# Fitting a nanobody to ferrous iron transport protein A

A tryptophan, with its broad, flat ring, stands out on one strand of bacterial ferrous iron transport protein A. The surface around it is the site for this nanobody.

Target sequence: MPEPSDATLGQLRGKQVVVRLRTADPDRTWDLNAELASNDHTWLQLRNPRAGQRTFAVRRDMVVDIEPGKSAAGAVAG

Starting nanobody: QVQLQESGGGLVQPGGSLRLSCAASGTIFENALMGWYRQAPGKERELVASILGEDITKYAESVEGRFTISRDNVKNTLYLQMNSLKPEDTAMYYCRDLMKDSWGQGTQVTVSS

All structures and binding outcomes here are computed predictions, and none comes from an experiment.

At the start, binder residues L33 in CDR1 and S50, L52 and K58 in CDR2 gather around that tryptophan, target W30. Binder D55 pairs with target R54, while CDR3 reaches target R22, A24, D25 and M62. Each candidate mutates the best design so far, called the template, and is compared with it. Mutations always refer to the binder.

## 1. N31->H, M99->Y, D101->N

Q: What do two new rings and one less negative charge do?

A: The calculation favors them, and this candidate becomes the template. In CDR1, N31 only grazes target A57, whereas H31 rests against target W43. In CDR3, Y99 keeps methionine's contacts with target R22 and M62, and N101 settles more firmly against target A24. Binder I56 also gains target N48. Fuller packing probably helps, though no single mutation can take the credit.

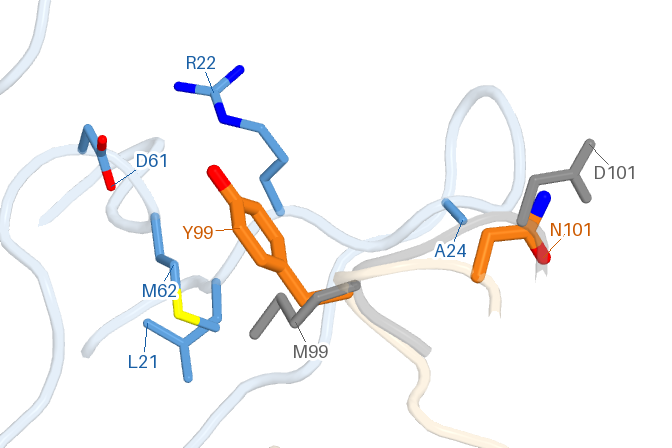
M99->Y and D101->N near target R22, A24 and M62, with old side chains gray, new ones orange and target residues blue. These views use one predicted model apiece and draw its polar contacts as dashes; some don't hold up in repeat predictions, and the text doesn't count them.

## 2. I56->N, Y99->R

Q: How do polar side chains fare at these CDR2 and CDR3 positions?

A: They are predicted to bind far worse, and the nanobody cannot be placed reliably. In the template, I56 lies against target W30, L32, N48 and F56, a largely greasy patch that likely suits asparagine poorly. Arginine at 99 would also bring positive charge near target R22.

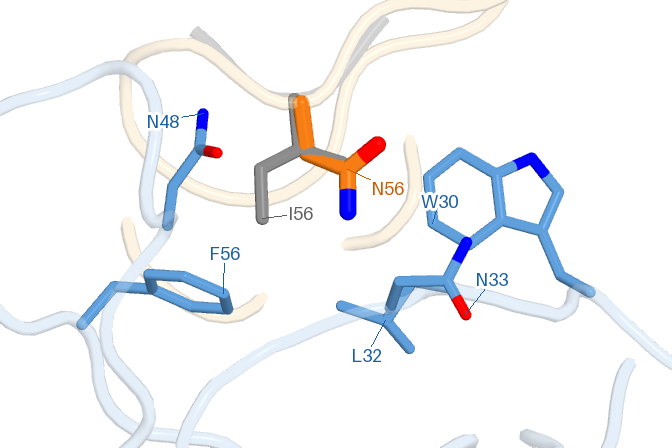
I56->N, laid onto the template's pose, with target W30, L32, N48 and F56.

## 3. L33->V, I56->H, L98->Q

Q: What if an aliphatic residue changes in each CDR?

A: The result is strongly disfavored, with no dependable binding geometry. Valine may fall short of target W30, which L33 touches, and histidine adds polarity to I56's patch. Binder L98 hydrogen bonds to target A24 backbone to backbone, so that contact says little about glutamine.

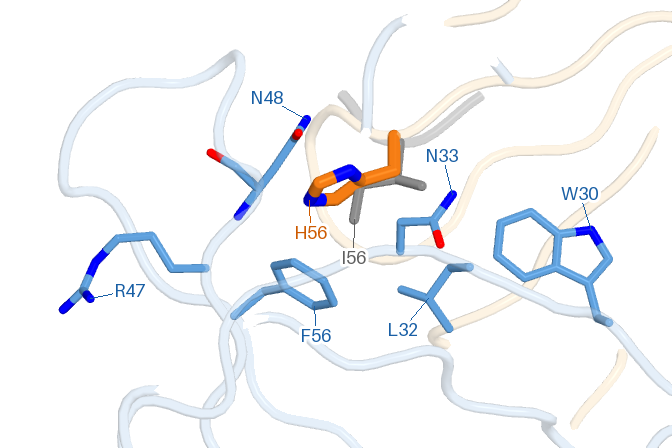
I56->H, overlaid on the template's pose, beside target W30, L32 and F56.

## 4. L33->W, K58->F

Q: What happens with aromatic rings flanking target W30?

A: This is computed to be highly unfavorable, leaving the pose uncertain. Both original residues touch target W30, and K58 also hydrogen bonds to the backbone of target D31. Phenylalanine's side chain cannot make that bond, and tryptophan may crowd position 33.

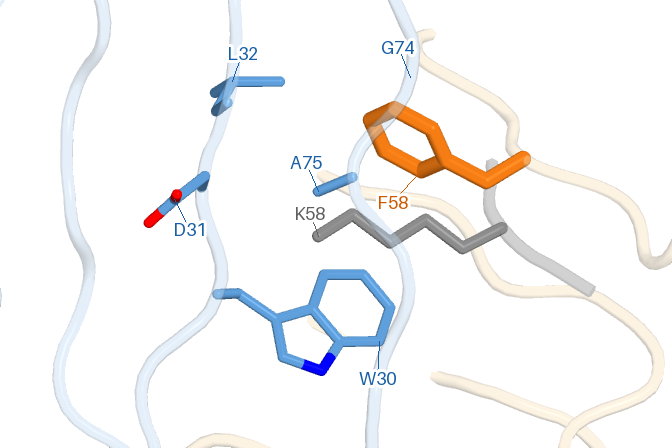
K58->F beside target W30, D31 and L32.

## 5. E30->K, I56->W

Q: How about reversing a CDR1 charge and enlarging position 56?

A: Predicted binding improves, so both mutations enter the template. W56 retains isoleucine's contacts with target W30, L32, N48 and F56, extends to A34, L46 and R47, and hydrogen bonds to the backbone of N33. Next door, binder D55 gains contact with target N48 and A51, including a backbone hydrogen bond to N48.

K30 merely brushes target F56, where E30 has no stable partner. Tryptophan, offering both a wide nonpolar face and an NH donor, is the likelier contributor, although it is not tested alone.

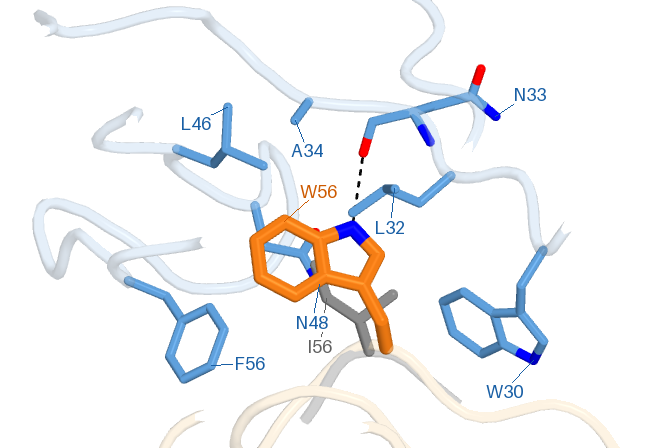
I56->W among target W30, L32, N33, A34, L46, N48 and F56.

## 6. L33->F, L52->Y, R96->Q

Q: What comes of making two leucines aromatic and neutralizing an arginine?

A: The calculation strongly disfavors it and yields no trustworthy complex. In the template, both leucines touch target W30, and L52 also meets target F56, so larger rings may not fit. Glutamine also cannot replace the salt bridge from R96 to target D25.

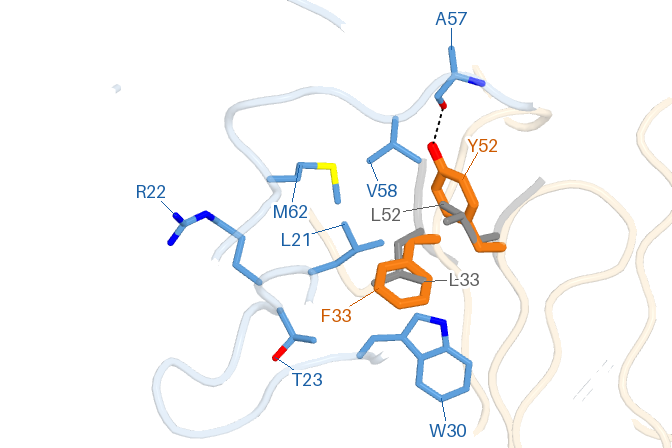
L52->Y and L33->F near target L21, W30, V58 and M62.

## 7. H31->K, W56->Q

Q: Can flexible polar side chains stand in for these rings?

A: Predicted binding is far worse, and the arrangement is unresolved. The template's H31 contacts target W43 and hydrogen bonds to the backbone of target A57, which lysine may not reproduce. Glutamine can donate a hydrogen bond as W56 does, but lacks its broad hydrophobic surface.

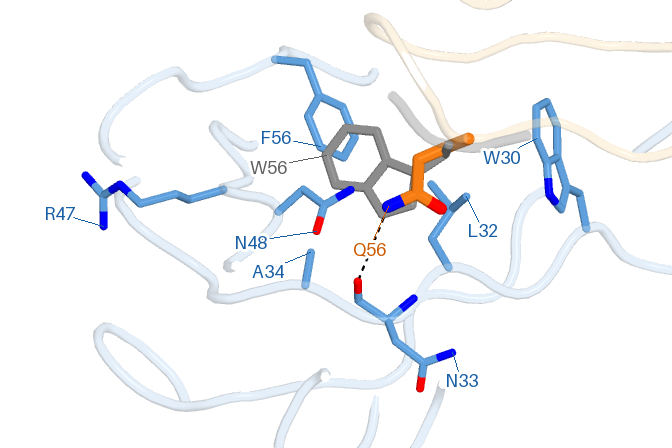
W56->Q with target W30, L32, N33 and F56.

## 8. L33->Y, K58->R

Q: How do tyrosine and arginine do beside target W30?

A: They are heavily disfavored, with no reliable placement. Arginine preserves K58's charge but might alter its bond to the target D31 backbone. Tyrosine is another aromatic at 33 in a poor candidate, suggesting limited room, though other mutations accompany each.

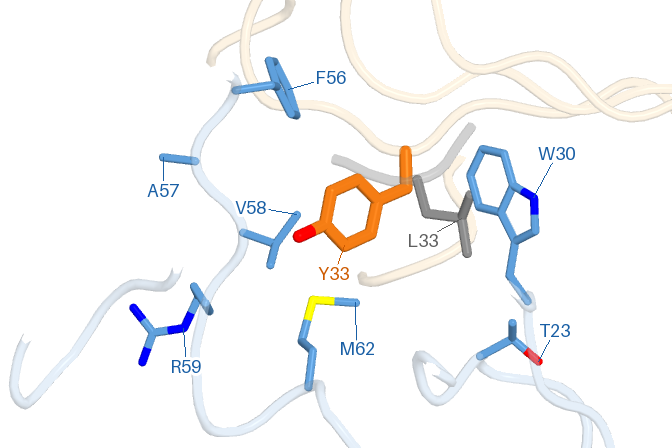
L33->Y near target T23, W30, V58 and M62.

## 9. H31->N, W56->I, Y99->M

Q: What if three positions return to their starting residues?

A: The reversal is computed to be very unfavorable. N31 loses target W43, M99 loses target R22, and I56 retreats to target W30, N48 and F56, without the bond to N33. Binder D55 also lets go of target N48, and binder E54 loses a salt bridge to target R54. Together, the rings appear to support their neighbors' contacts as well as their own.

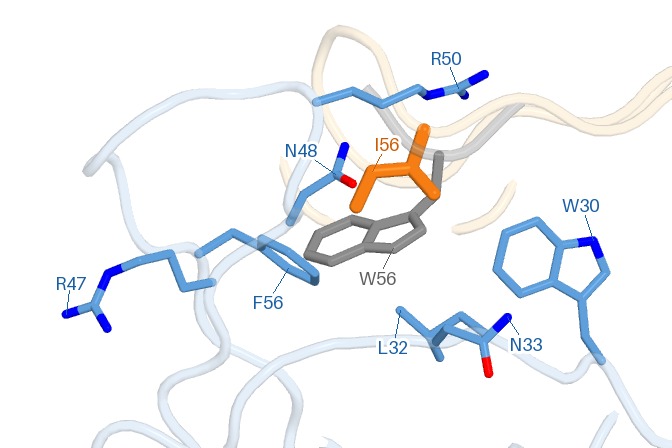
W56->I beside target W30, L32, N33, N48 and F56.

## 10. L98->Y, Y99->Q, N101->D

Q: How does a reworked CDR3 compare?

A: It is predicted to bind much worse. Yet Y98 keeps the backbone bond to target A24 and adds T23 and W30. Q99 still meets target M62, trading packing against R22 for a hydrogen bond to its backbone, and D101 stays on target A24. These contacts do not explain so large a drop.

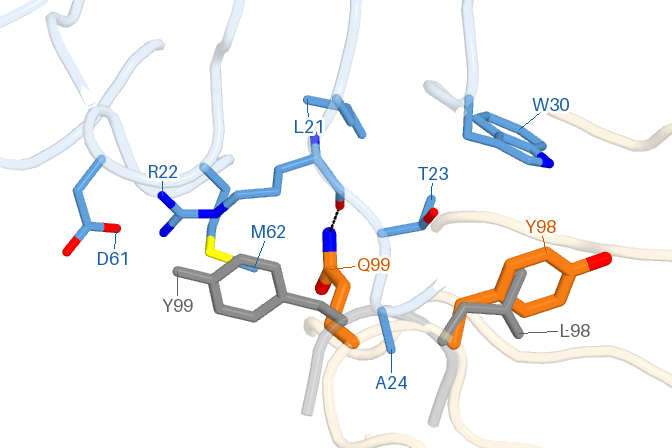
Y99->Q and L98->Y with target R22, T23, A24, W30 and M62.

## 11. S50->T, G53->N, E54->R

Q: What do extra bulk and a charge reversal do in CDR2?

A: Predicted binding is about the same, so the template stays. T50 keeps serine's hydrogen bond and packing with target W30, and N53 leans on target F56, which glycine only skims. The new arginine touches target R54, replacing a salt bridge with neighboring like charges. Gains and losses may cancel, or that bridge may matter little.

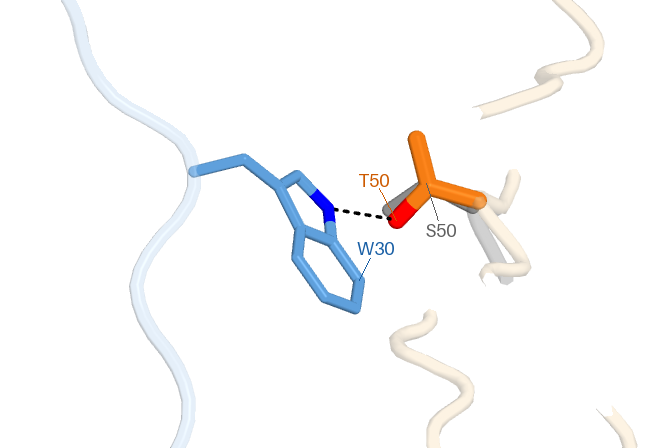
S50->T next to target W30.

## 12. D55->E, L98->P

Q: What follows from a longer acid and a proline?

A: The pair is strongly disfavored, and no clear pose emerges. Proline lacks a backbone NH and restricts the loop, so it could disrupt L98's bond to target A24. Glutamate keeps D55's charge but may fit less neatly among target N48, A51 and R54.

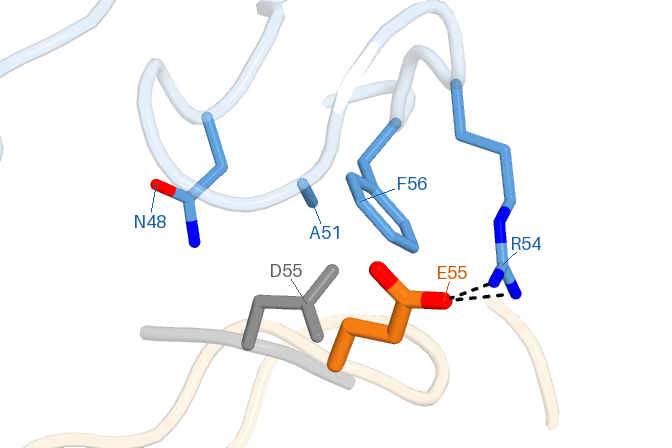
D55->E near target N48, A51 and R54.

## 13. I28->D, G53->S

Q: What about an acid in CDR1 and a serine in CDR2?

A: This is computed to be favorable and becomes the template. S53 turns glycine's glancing contact with target F56 into packing. D28 lightly touches target W43, whereas I28 has no lasting contact. Binder H31 now rests against target A57 but loses its hydrogen bond there. A snugger fit at F56 is plausible, though the two mutations are not separated.

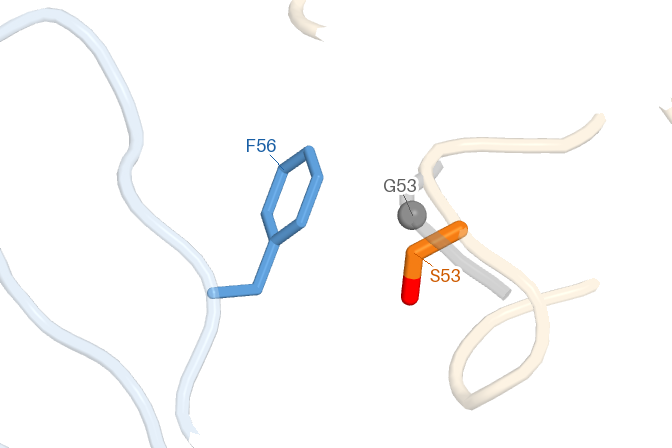
G53->S beside target F56.

## 14. L52->Y, E54->D

Q: How does CDR2 take a tyrosine and a shorter acid?

A: The calculation disfavors them. L52 touches target L21, W30 and F56; tyrosine keeps W30 but exchanges the others for V58 and a hydrogen bond to the A57 backbone. D54 loses the bridge to target R54. Since candidate 11 loses that bridge at no net cost, the altered packing is the stronger suspect.

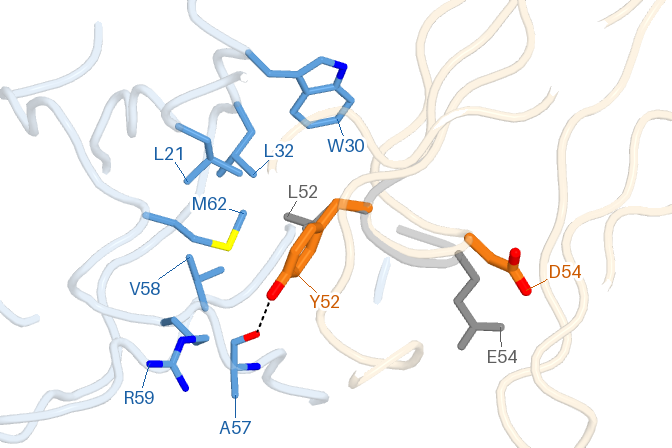
L52->Y and E54->D with target L21, W30, A57 and V58.

## 15. L33->I, Y99->E

Q: What is the effect of a leucine isomer at 33 and an acid at 99?

A: The computed result is essentially unchanged, and neither is carried forward. I33 keeps target W30 and adds L21 and M62. E99 holds on to target M62 and forms salt bridges with R22 and R59. Perhaps offsetting these gains, binder L52 loses target L21, and binder N101 loses target A24.

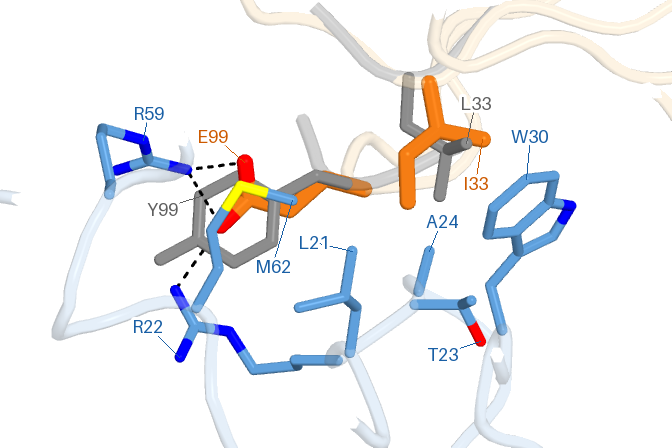
Y99->E and L33->I among target L21, R22, W30, R59 and M62.

## 16. D55->R, Y99->S

Q: What if position 55 turns positive while 99 shrinks?

A: This candidate is predicted to bind worse. R55 maintains the contacts with target N48 and A51 but cannot form aspartate's salt bridge to R54. S99 loses target M62 and only grazes R22, T23 and A24, while binder N101 slips off A24. Lost charge pairing and lost packing could both contribute.

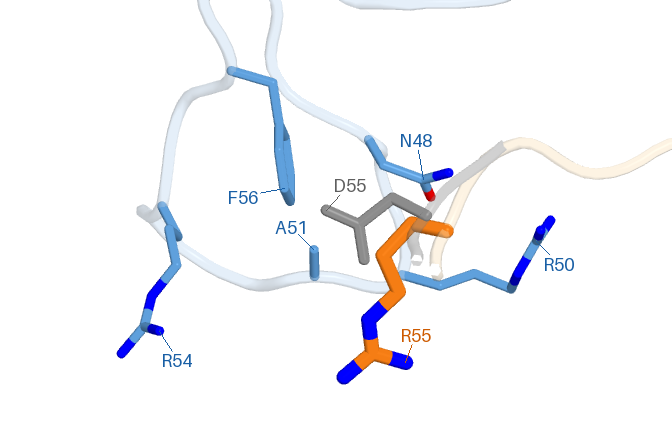
D55->R near target N48, A51 and R54.

## 17. D55->G, Y99->F, N101->D

Q: How does trimming two side chains and restoring an acid turn out?

A: It is computed to be unfavorable. G55 keeps the backbone bond to target N48 but gives up aspartate's packing and salt bridge. F99 swaps target R22 for L21 while keeping M62, and D101 remains on target A24. Elsewhere, binder L52 and E54 lose target L21 and R54 respectively, although framework Y37 gains a hydrogen bond to target D25. Glycine may loosen CDR2.

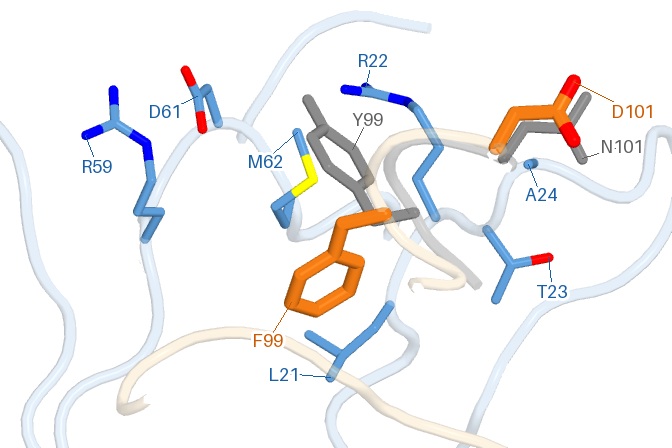
Y99->F and N101->D with target L21, R22, A24 and M62.

## What this target wants

Candidate 13 is the best overall and is predicted to bind far better than the start. It carries I28->D, E30->K, N31->H, G53->S, I56->W, M99->Y and D101->N, and its interface is modelled with confidence.

Final nanobody: QVQLQESGGGLVQPGGSLRLSCAASGTDFKHALMGWYRQAPGKERELVASILSEDWTKYAESVEGRFTISRDNVKNTLYLQMNSLKPEDTAMYYCRDLYKNSWGQGTQVTVSS

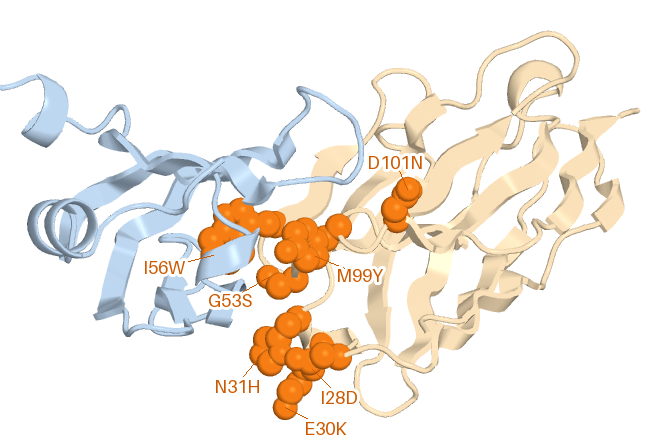
The final complex, with the target pale blue, the binder pale orange and side chains that differ from the start as orange spheres.

Because the mutations come in groups, preferences at single positions are inferences. The predictions favor an interface built on CDR2, with a large hydrophobic ring at binder position 56, where tryptophan covers the patch around target W30, L32 and F56 and bonds to the N33 backbone. Around target W30, they favor leucine or isoleucine at binder 33, a small hydroxyl side chain at 50, leucine at 52 and lysine at 58.

Further out, they favor binder H31 against target W43, S53 against target F56, and the charges of D55 and R96 opposite target R54 and D25. Binder L98 and N101 hold target A24. Position 99 seems to need a side chain that engages both target R22 and M62, as tyrosine does, or glutamate alongside I33.

The calculations argue against smaller polar residues at binder 56, aromatics at 33 or 52, and replacing D55 or L98.